Side-chain swaps in a nanobody against a ribosome hibernation promoting factor

The starting design was a 113-residue nanobody modelled against a ribosome hibernation promoting factor from Planctomycetota. It lay along the target's strands, with its CDR2 loop reaching onto a neighbouring helix. All structures and outcomes here were computed, and none was measured.

Target sequence: MEIIIHSRHLDATEAIKNYITKKASKLTKYSTKITKIQFTLKIEGVNNIVEAICSTAKATLVAETTNADMYAAIDLVMDKLEKQIIKQKEKLKQPRRSKKEEAAPEEEEE

Starting nanobody: QVQLQESGGGLVQPGGSLRLSCAASGTLANINSMGWYRQAPGKERELVASINKEGVTAYAESVEGRFTISRDNVKNTLYLQMNSLKPEDTAMYYCRDYTNDSWGQGTQVTVSS

Structure prediction before any mutation:
């Protein structure tokens, strides 16, 4: 899994980068298909804005959060990605009635 | 090259509704995830809502419960239904294709009494 961190109008500290990397690595508990997560960090006045673009081979998931505290914004964006990863897996596990009649099971994790 | 064209913006009263559309031209079948962004004067462009090909969505907290993103995967057309509009929703609204990293030119939404 590749983790890319971009920043605009700020210099992301090593502590922030390490925090993002540690939190993002835990998302593999919810999907083994994640290939890349790209984070973009921005500041607007007192607001810290974190955008995340999470890629698997077959899916892209996007989240963005804003908070007065950068670490809180990171935590919230990870929570949003986690929920989307779970929803993505649930949608891929739905039964397919037409394919069931052909006795050809299909399974995908995304 | 994919071109994105937004439509459906306009002037509306607080509490009103608008539906934005984003039509993609060119290679429509390759687009996985799309999103709506907005930018008010003097502010950073912010994510409003996103949806992927499987229908997984995310929303900004400021619009959750009021806005609904949807897409027609056959036409690769993106929609944003905006209900209970507030003056703070006033912005230029942009469509984004994350696969080709393309943006539309924007459609203005103005919420004013």
């Amino acid at each position: 899994m590749e983790i890319i961190i971009h920043s605009r109008h700020l210099d992301a500290t090593e502590a922030i980068k390490n925090y993002i990397t540690k939190k993002a690595s835990k998302l593999t508990k919810y999907s083994t298909k994640i290939t890349k997560i790209q984070f973009t960090l921005k500041i607007e006045g007192v607001n810290n804005i974190v955008e995340a673009i999470c890629s698997t081979a077959k899916a892209t998931l996007v989240a963005e959060t804003t908070n007065a505290d950068m670490y809180a914004a990171i935590d919230l964006v990870m929570d949003k990605l986690e929920k989307q990863i779970i929803k993505q897996k649930e949608k891929l596990k739905q039964p397919r009635r037409s394919k069931k009649e052909e006795a050809a099971p299909e399974e995908e994790e995304e | 090259q994919v071109q994105l064209q937004e439509s459906g913006g306009g002037l509306v009263q607080p509490g009103g509704s608008l539906r934005l559309s984003c039509a993609a031209s060119g290679t429509l079948a390759n687009i996985n995830s799309m999103g709506w962004y907005r930018q008010a004067p003097g502010k950073e462009r912010e994510l409003v809502a996103s949806i992927n090909k499987e229908g997984v969505t995310a929303y900004a907290e400021s619009v959750e419960g009021r806005f609904t993103i949807s897409r027609d995967n056959v036409k690769n057309t993106l929609y944003l239904q905006m209900n209970s509009l507030k003056p703070e929703d006033t912005a230029m609204y942009y469509c984004r294709d994350y696969t080709n990293d393309s943006w539309g030119q924007g459609t203005q939404v103005t919420v004013s009494s």

Residues are numbered sequentially along each chain, without an antibody numbering scheme. The binder's framework residues Glu44, Arg45 and Leu47 made backbone hydrogen bonds with the target's strands, while its Tyr37 and Arg96 engaged target Glu51. In CDR1, Asn32 and Ser33 sat by target residues 58 to 60. In CDR2, Asn52, Glu54 and Val56 met the helix, and in CDR3, Tyr98 rested on the strands. Every swap below was in the binder, and each mutant was built from and compared with the baseline, the best design up to that point.

The sequence containing Asn52 to Thr and Glu54 to Gln was predicted to bind far more loosely, with no reliable placement on the target. Asn52 had hydrogen-bonded to the target's Thr60 backbone and Gln88, and Glu54 had leaned on Gln88. The shorter threonine may not span strand and helix, though either swap could have been responsible.

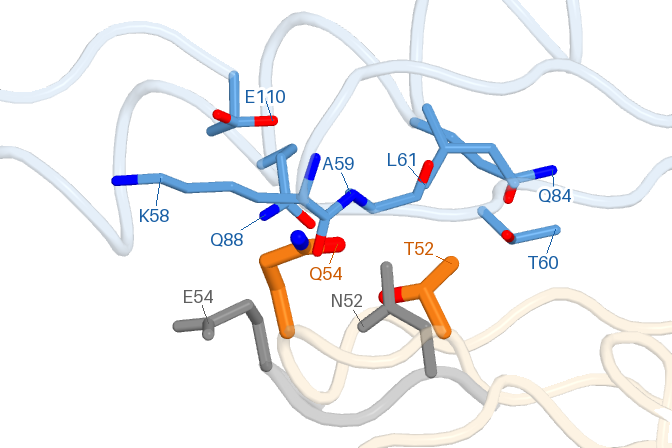
Asn52 to Thr and Glu54 to Gln on the baseline pose near target Thr60 and Gln88, with old side chains gray, new ones orange and target residues blue. Each close-up shows one of several predicted models, with close polar atoms joined by dashes; the text goes by what most predictions agree on, which may be fewer bonds.

Relative to the baseline, Asn32 to Asp with Val56 to Ile made a much poorer predicted binder. Ile56 kept valine's neighbours, but Asp32 lost the hydrogen bond to the target's Lys58 backbone and engaged Thr60 more closely. The nanobody shifted, breaking the bonds from Arg45 to target Lys42 and from Asn52 to target Gln88.

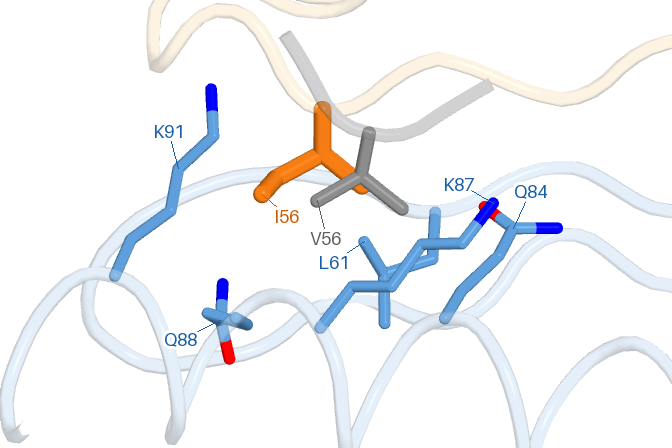
Val56 to Ile among target Leu61, Gln84, Lys87, Gln88 and Lys91.

The mutant with Val56 to Asn and Tyr98 to Lys was expected to associate far less readily, and no dependable complex emerged. Val56 had nestled among target Leu61, Gln84, Lys87, Gln88 and Lys91, while Tyr98 covered target Ile53 and Val62. Both swaps put polar groups against largely hydrocarbon surfaces, a likely source of the loss.

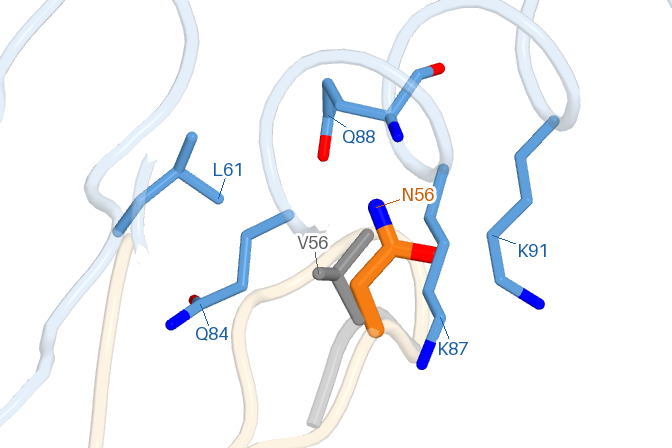
Val56 to Asn on the baseline pose, near target Leu61, Gln84 and Gln88.

Applied to the baseline, Tyr98 to Phe favored modelled binding. The ring still lay against target Ile53 and Val62. Tyrosine's hydroxyl had shown no hydrogen bond to the target, so removing it plausibly spared the cost of drawing a polar group out of water. Phe98 was carried forward.

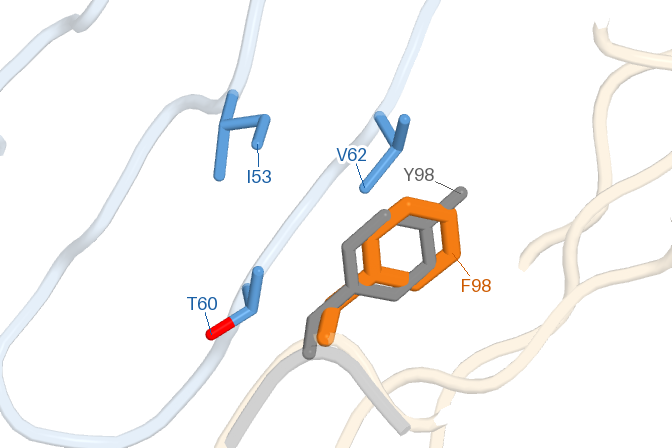
Tyr98 to Phe beside target Ile53, Thr60 and Val62.

With Val56 to Ile alone, the sequence was predicted to bind about as tightly as before. Isoleucine, branched near the backbone like valine, touched the same target residues. This pointed to Asp32 as the likelier cause of the earlier loss, although the baseline had since changed. Val56 stayed.

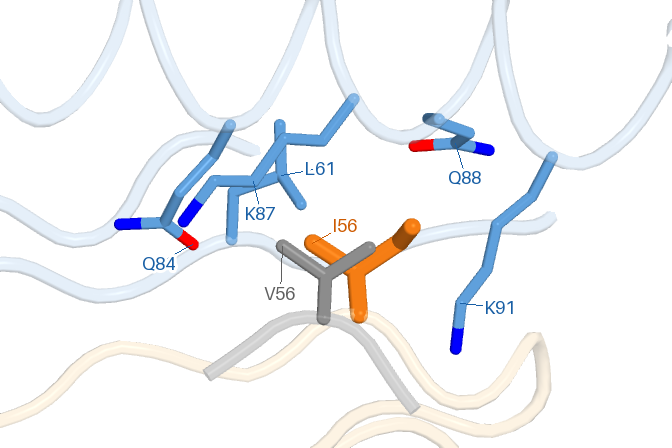
Val56 to Ile against target Leu61, Gln84, Lys87, Gln88 and Lys91.

Lys53 to Arg in CDR2, together with Asp101 to Asn in CDR3, made a better predicted binder. Neither position touched the target consistently, before or after, so the contacts did not explain the gain. Both swaps joined the baseline.

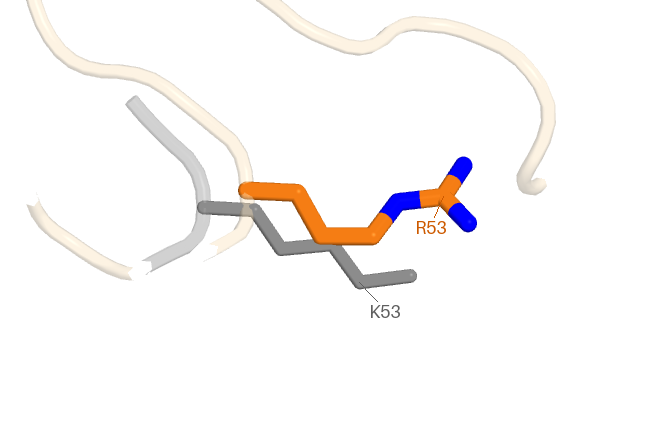
Lys53 to Arg, with no target residue near enough to draw.

The mutant with Asn32 to Leu and Ala58 to Asn was expected to associate more readily. Leu32 gave up backbone hydrogen bonds to target Lys58 and Thr60 and lay against Lys58 and Ala59. The binder's Ala58 had only rested on target Gln84, whereas Asn58 added hydrogen bonds to target Lys80 and the Val62 backbone. Binder Glu44 also reached target Ile49. Either swap could have helped, and both were kept.

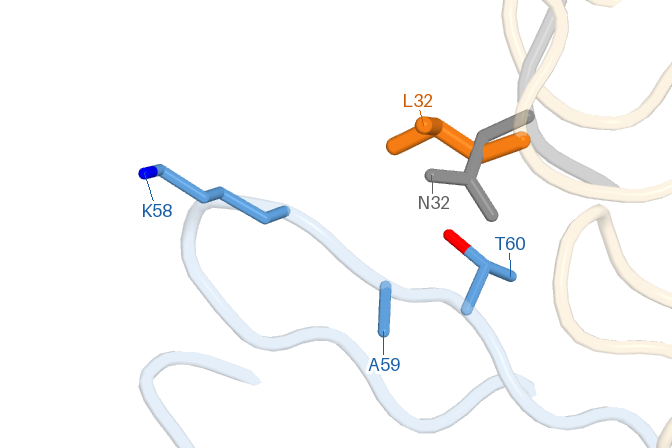
Asn32 to Leu beside target Lys58, Ala59 and Thr60.

Applying Gly55 to Gln and Asn58 to Gly was roughly neutral for modelled binding. Position 55 grazed target Lys91 either way. Gly58 lost both of asparagine's hydrogen bonds and scarcely reached target Gln84, suggesting that those bonds were dispensable and that Leu32 may have contributed to the preceding gain. The baseline was unchanged.

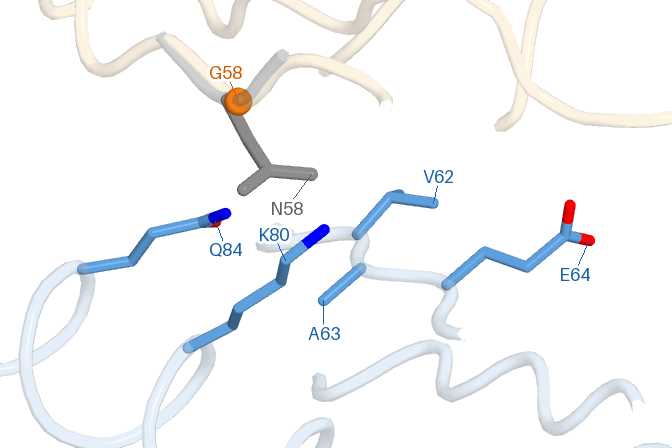
Asn58 to Gly near target Val62, Lys80 and Gln84.

The sequence containing Ser33 to Val and Thr57 to Ser was predicted to bind more loosely. Val33 extended serine's contact with target Thr60 to Val62, while position 57 still only brushed the helix. The nanobody moved and its Glu44 left target Ile49, so the bulkier valine may have crowded the strand.

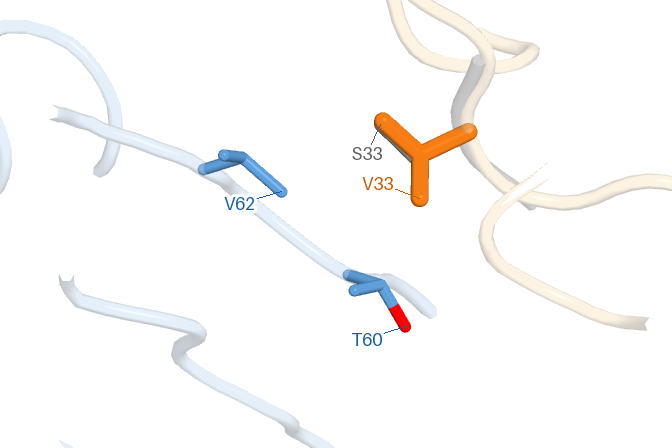
Ser33 to Val beside target Thr60 and Val62.

Relative to the baseline, Asn52 to Met with Asn58 to Gln made a poorer predicted binder. Met52 traded its hydrogen bonds for packing against target Leu61 and Gln88. Gln58 held target Lys80 but released the Val62 backbone, as did binder Ser50. Some new contacts formed, but Arg96 lost its salt bridge to target Glu51, and binder Glu46 came near the like-charged target Glu64. Since position 58 had tolerated glycine, Met52 was the stronger suspect.

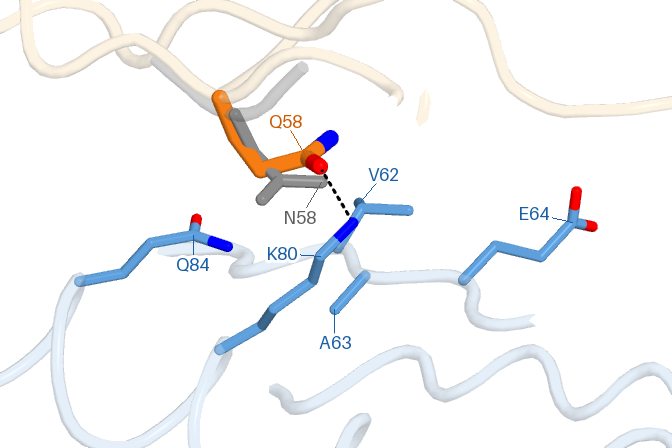
Asn58 to Gln near target Val62, Lys80 and Gln84.

The mutant with Val56 to Leu and Asn58 to Ile was expected to associate far less readily and could not be placed with confidence. Leucine branches farther out than valine and may have fitted poorly between target Leu61 and the helix. Isoleucine, meanwhile, brought nonpolar bulk to a site that had hydrogen-bonded to target Lys80 and Val62.

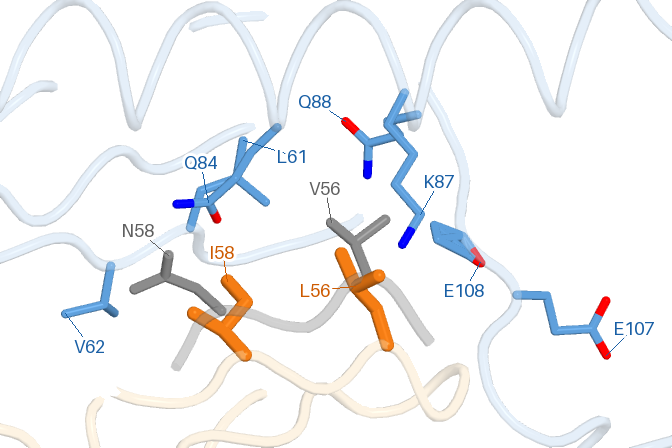
Val56 to Leu and Asn58 to Ile near target Leu61, Val62, Gln84, Lys87 and Gln88.

Applied to the baseline, Val56 to Glu with Tyr59 to Gln strongly disfavored modelled binding, leaving the orientation uncertain. Target Lys87 and Lys91 might seem to invite an acid, but valine had also lain against Leu61, where burying a charge would probably be costly. Tyr59 had bonded to target Lys80 through its backbone, and losing its ring may also have mattered.

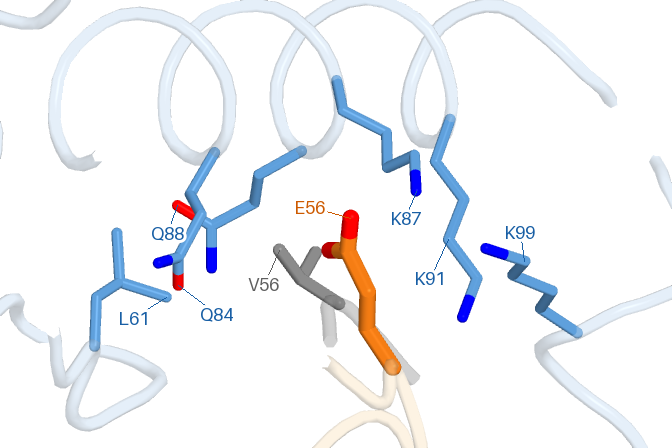
Val56 to Glu among target Leu61, Gln84, Lys87, Gln88 and Lys91.

The sequence containing Asn58 to His and Tyr59 to Arg was predicted to bind much more loosely, with no trustworthy arrangement. Both original residues had hydrogen-bonded to target Lys80. A bulkier ring and a positive charge near that lysine could have caused crowding or repulsion.

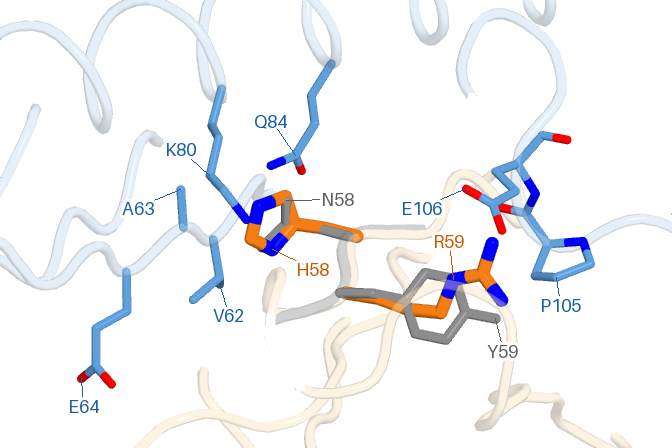
Asn58 to His and Tyr59 to Arg on the baseline pose, near target Val62, Lys80 and Gln84.

Asn52 to Gln with Val56 to Leu made a far poorer predicted binder. The longer Gln52 kept the bond to the target's Thr60 backbone but lost the one to Gln88. Leu56 touched only target Lys87 and Gln88, giving up Leu61, Gln84 and Lys91. Despite new strand contacts elsewhere, Ser50 and Asn58 both released the target's Val62 backbone, suggesting that the larger side chains had unseated CDR2.

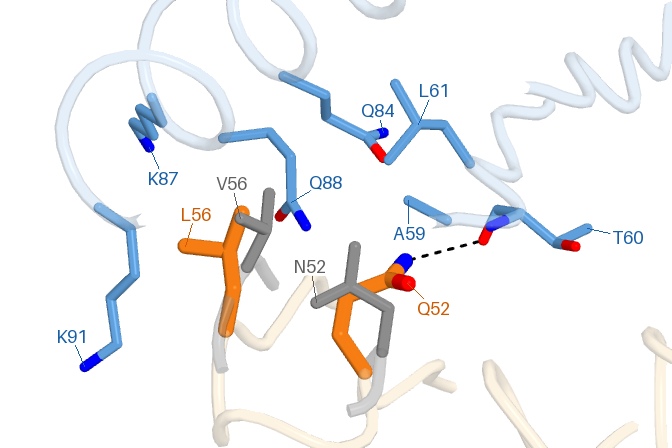
Asn52 to Gln and Val56 to Leu near target Thr60, Leu61, Lys87 and Gln88.

The Glu54 to Phe mutant was expected to associate far less readily, and no convincing complex was found. In this baseline, Glu54 both rested on and hydrogen-bonded to target Gln88. Phenylalanine could not supply that bond, and its ring was probably a poor match for the polar, lysine-rich helix surface.

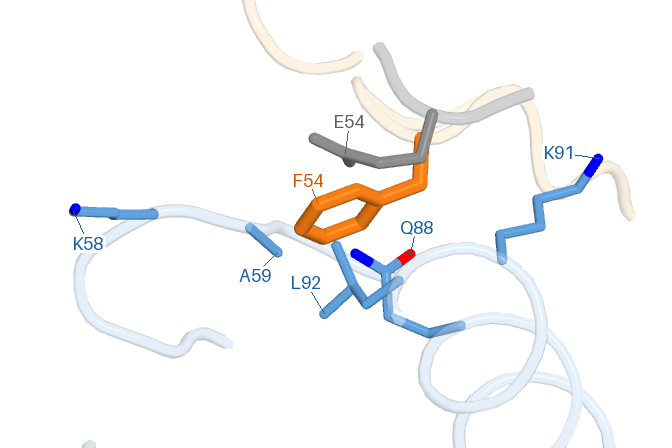
Glu54 to Phe on the baseline pose, near target Lys58, Gln88 and Lys91.

Applying Arg53 to Gln and Tyr59 to Ile disfavored modelled binding. Position 53 remained without a lasting target contact, while Ile59 lost the backbone hydrogen bond to target Lys80 and only skimmed it. The bonds from Ser50 to target Val62 and from Glu54 to target Gln88 also disappeared, so the swaps may have altered how the loop sat.

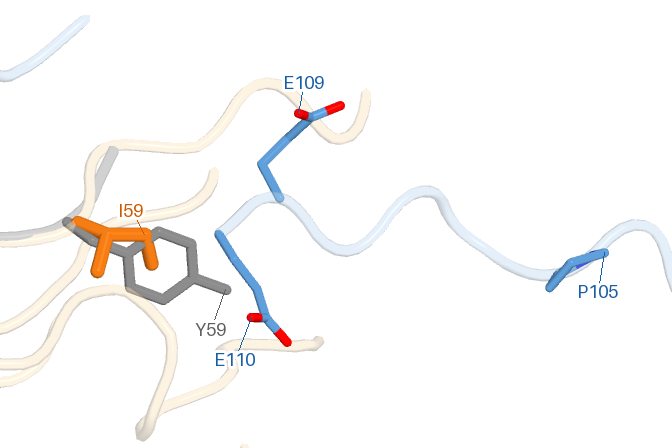
Tyr59 to Ile near target Pro105, Glu109 and Glu110.

The sequence containing Gly55 to Trp and Thr57 to His was predicted to bind far more loosely. The backbones of Trp55 and Glu54 gained hydrogen bonds to target Lys91, and His57 brushed Lys87 where threonine had brushed Gln84. However, Leu32 left target Ala59 and Ser50 lost its bond to target Val62. The two rings may have drawn the binder away from its strand contacts.

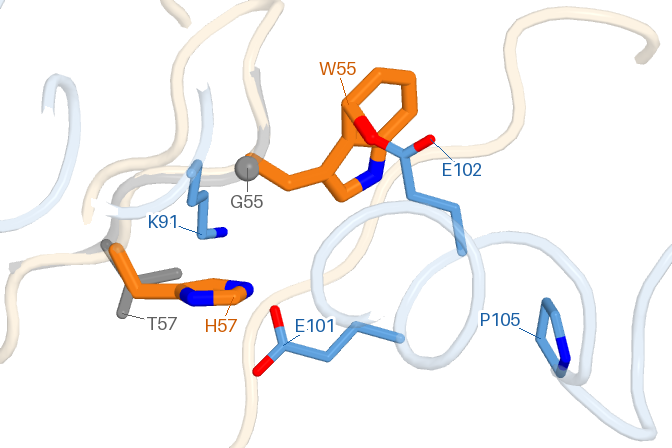
Gly55 to Trp and Thr57 to His near target Lys91, Glu101, Glu102 and Pro105.

Relative to the baseline, Asn58 to Asp made a roughly equivalent predicted binder. Aspartate still lay against target Gln84 and replaced asparagine's hydrogen bonds with a salt bridge to target Lys80. Binder Glu61 lost its own salt bridge to that lysine, so one ion pair seemed simply to replace another. Asn58 stayed.

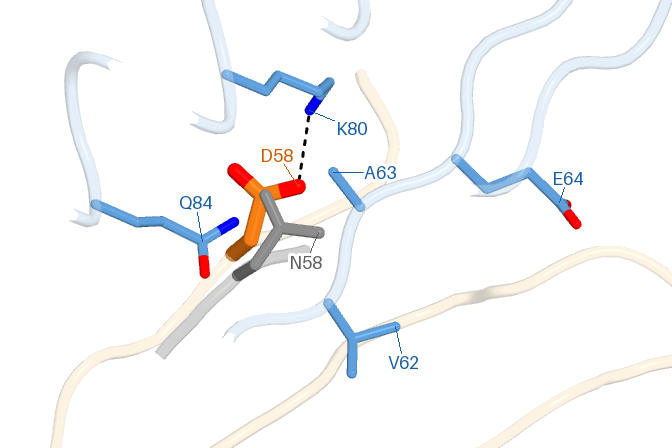
Asn58 to Asp near target Val62, Lys80 and Gln84.

The mutant with Asn52 to Phe and Phe98 to Met was expected to associate far less readily, and its position on the target was unresolved. Phe52 could not reproduce asparagine's side-chain bonds to target Thr60 and Gln88, while Met98 put a flexible chain where a flat ring had covered target Ile53 and Val62. Either could account for the result.

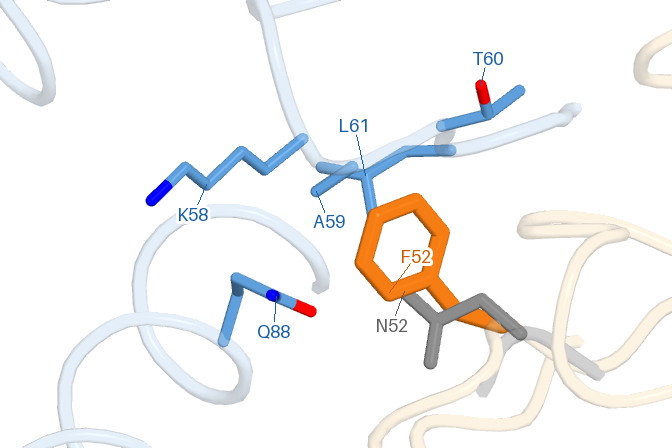
Asn52 to Phe on the baseline pose, near target Thr60, Leu61 and Gln88.

The best design overall therefore carried Asn32 to Leu, Lys53 to Arg, Ala58 to Asn, Tyr98 to Phe and Asp101 to Asn. It was predicted to bind far better than the start, with a confidently modelled interface.

Final nanobody: QVQLQESGGGLVQPGGSLRLSCAASGTLANILSMGWYRQAPGKERELVASINREGVTNYAESVEGRFTISRDNVKNTLYLQMNSLKPEDTAMYYCRDFTNNSWGQGTQVTVSS

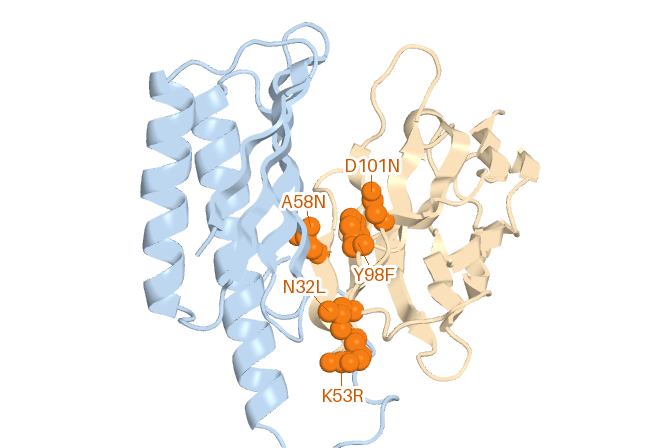
The whole final complex, with the target pale blue, the binder pale orange and side chains that differ from the start as orange spheres.

For this target, the predictions favored a compact CDR2 spanning strand and helix. Binder position 56 suited valine or isoleucine against target Leu61 and the helix, while every mutant with leucine, asparagine or glutamate there fared far worse. Asn52 linked the target's Thr60 backbone to Gln88, and every mutant replacing it lost ground, though each included a second swap. Glu54 suited target Gln88 much better than phenylalanine did, and Tyr59 was best left in place near target Lys80. Position 58 accepted asparagine, aspartate or glycine, whereas larger residues appeared only in poorer mutants.

On the strands, the predictions favored phenylalanine at binder position 98 over target Ile53 and Val62, with leucine at 32 and a small serine at 33 beside target residues 58 to 60. The framework's backbone bonds and the hold of Tyr37 and Arg96 on target Glu51 persisted in the final design, although those residues were never swapped. Arg53 and Asn101 helped as a pair for reasons that remained unclear. The changes to be wary of were aspartate at 32, polar or charged groups on the hydrophobic patches, and added bulk in CDR2, where new contacts often came at the expense of existing ones.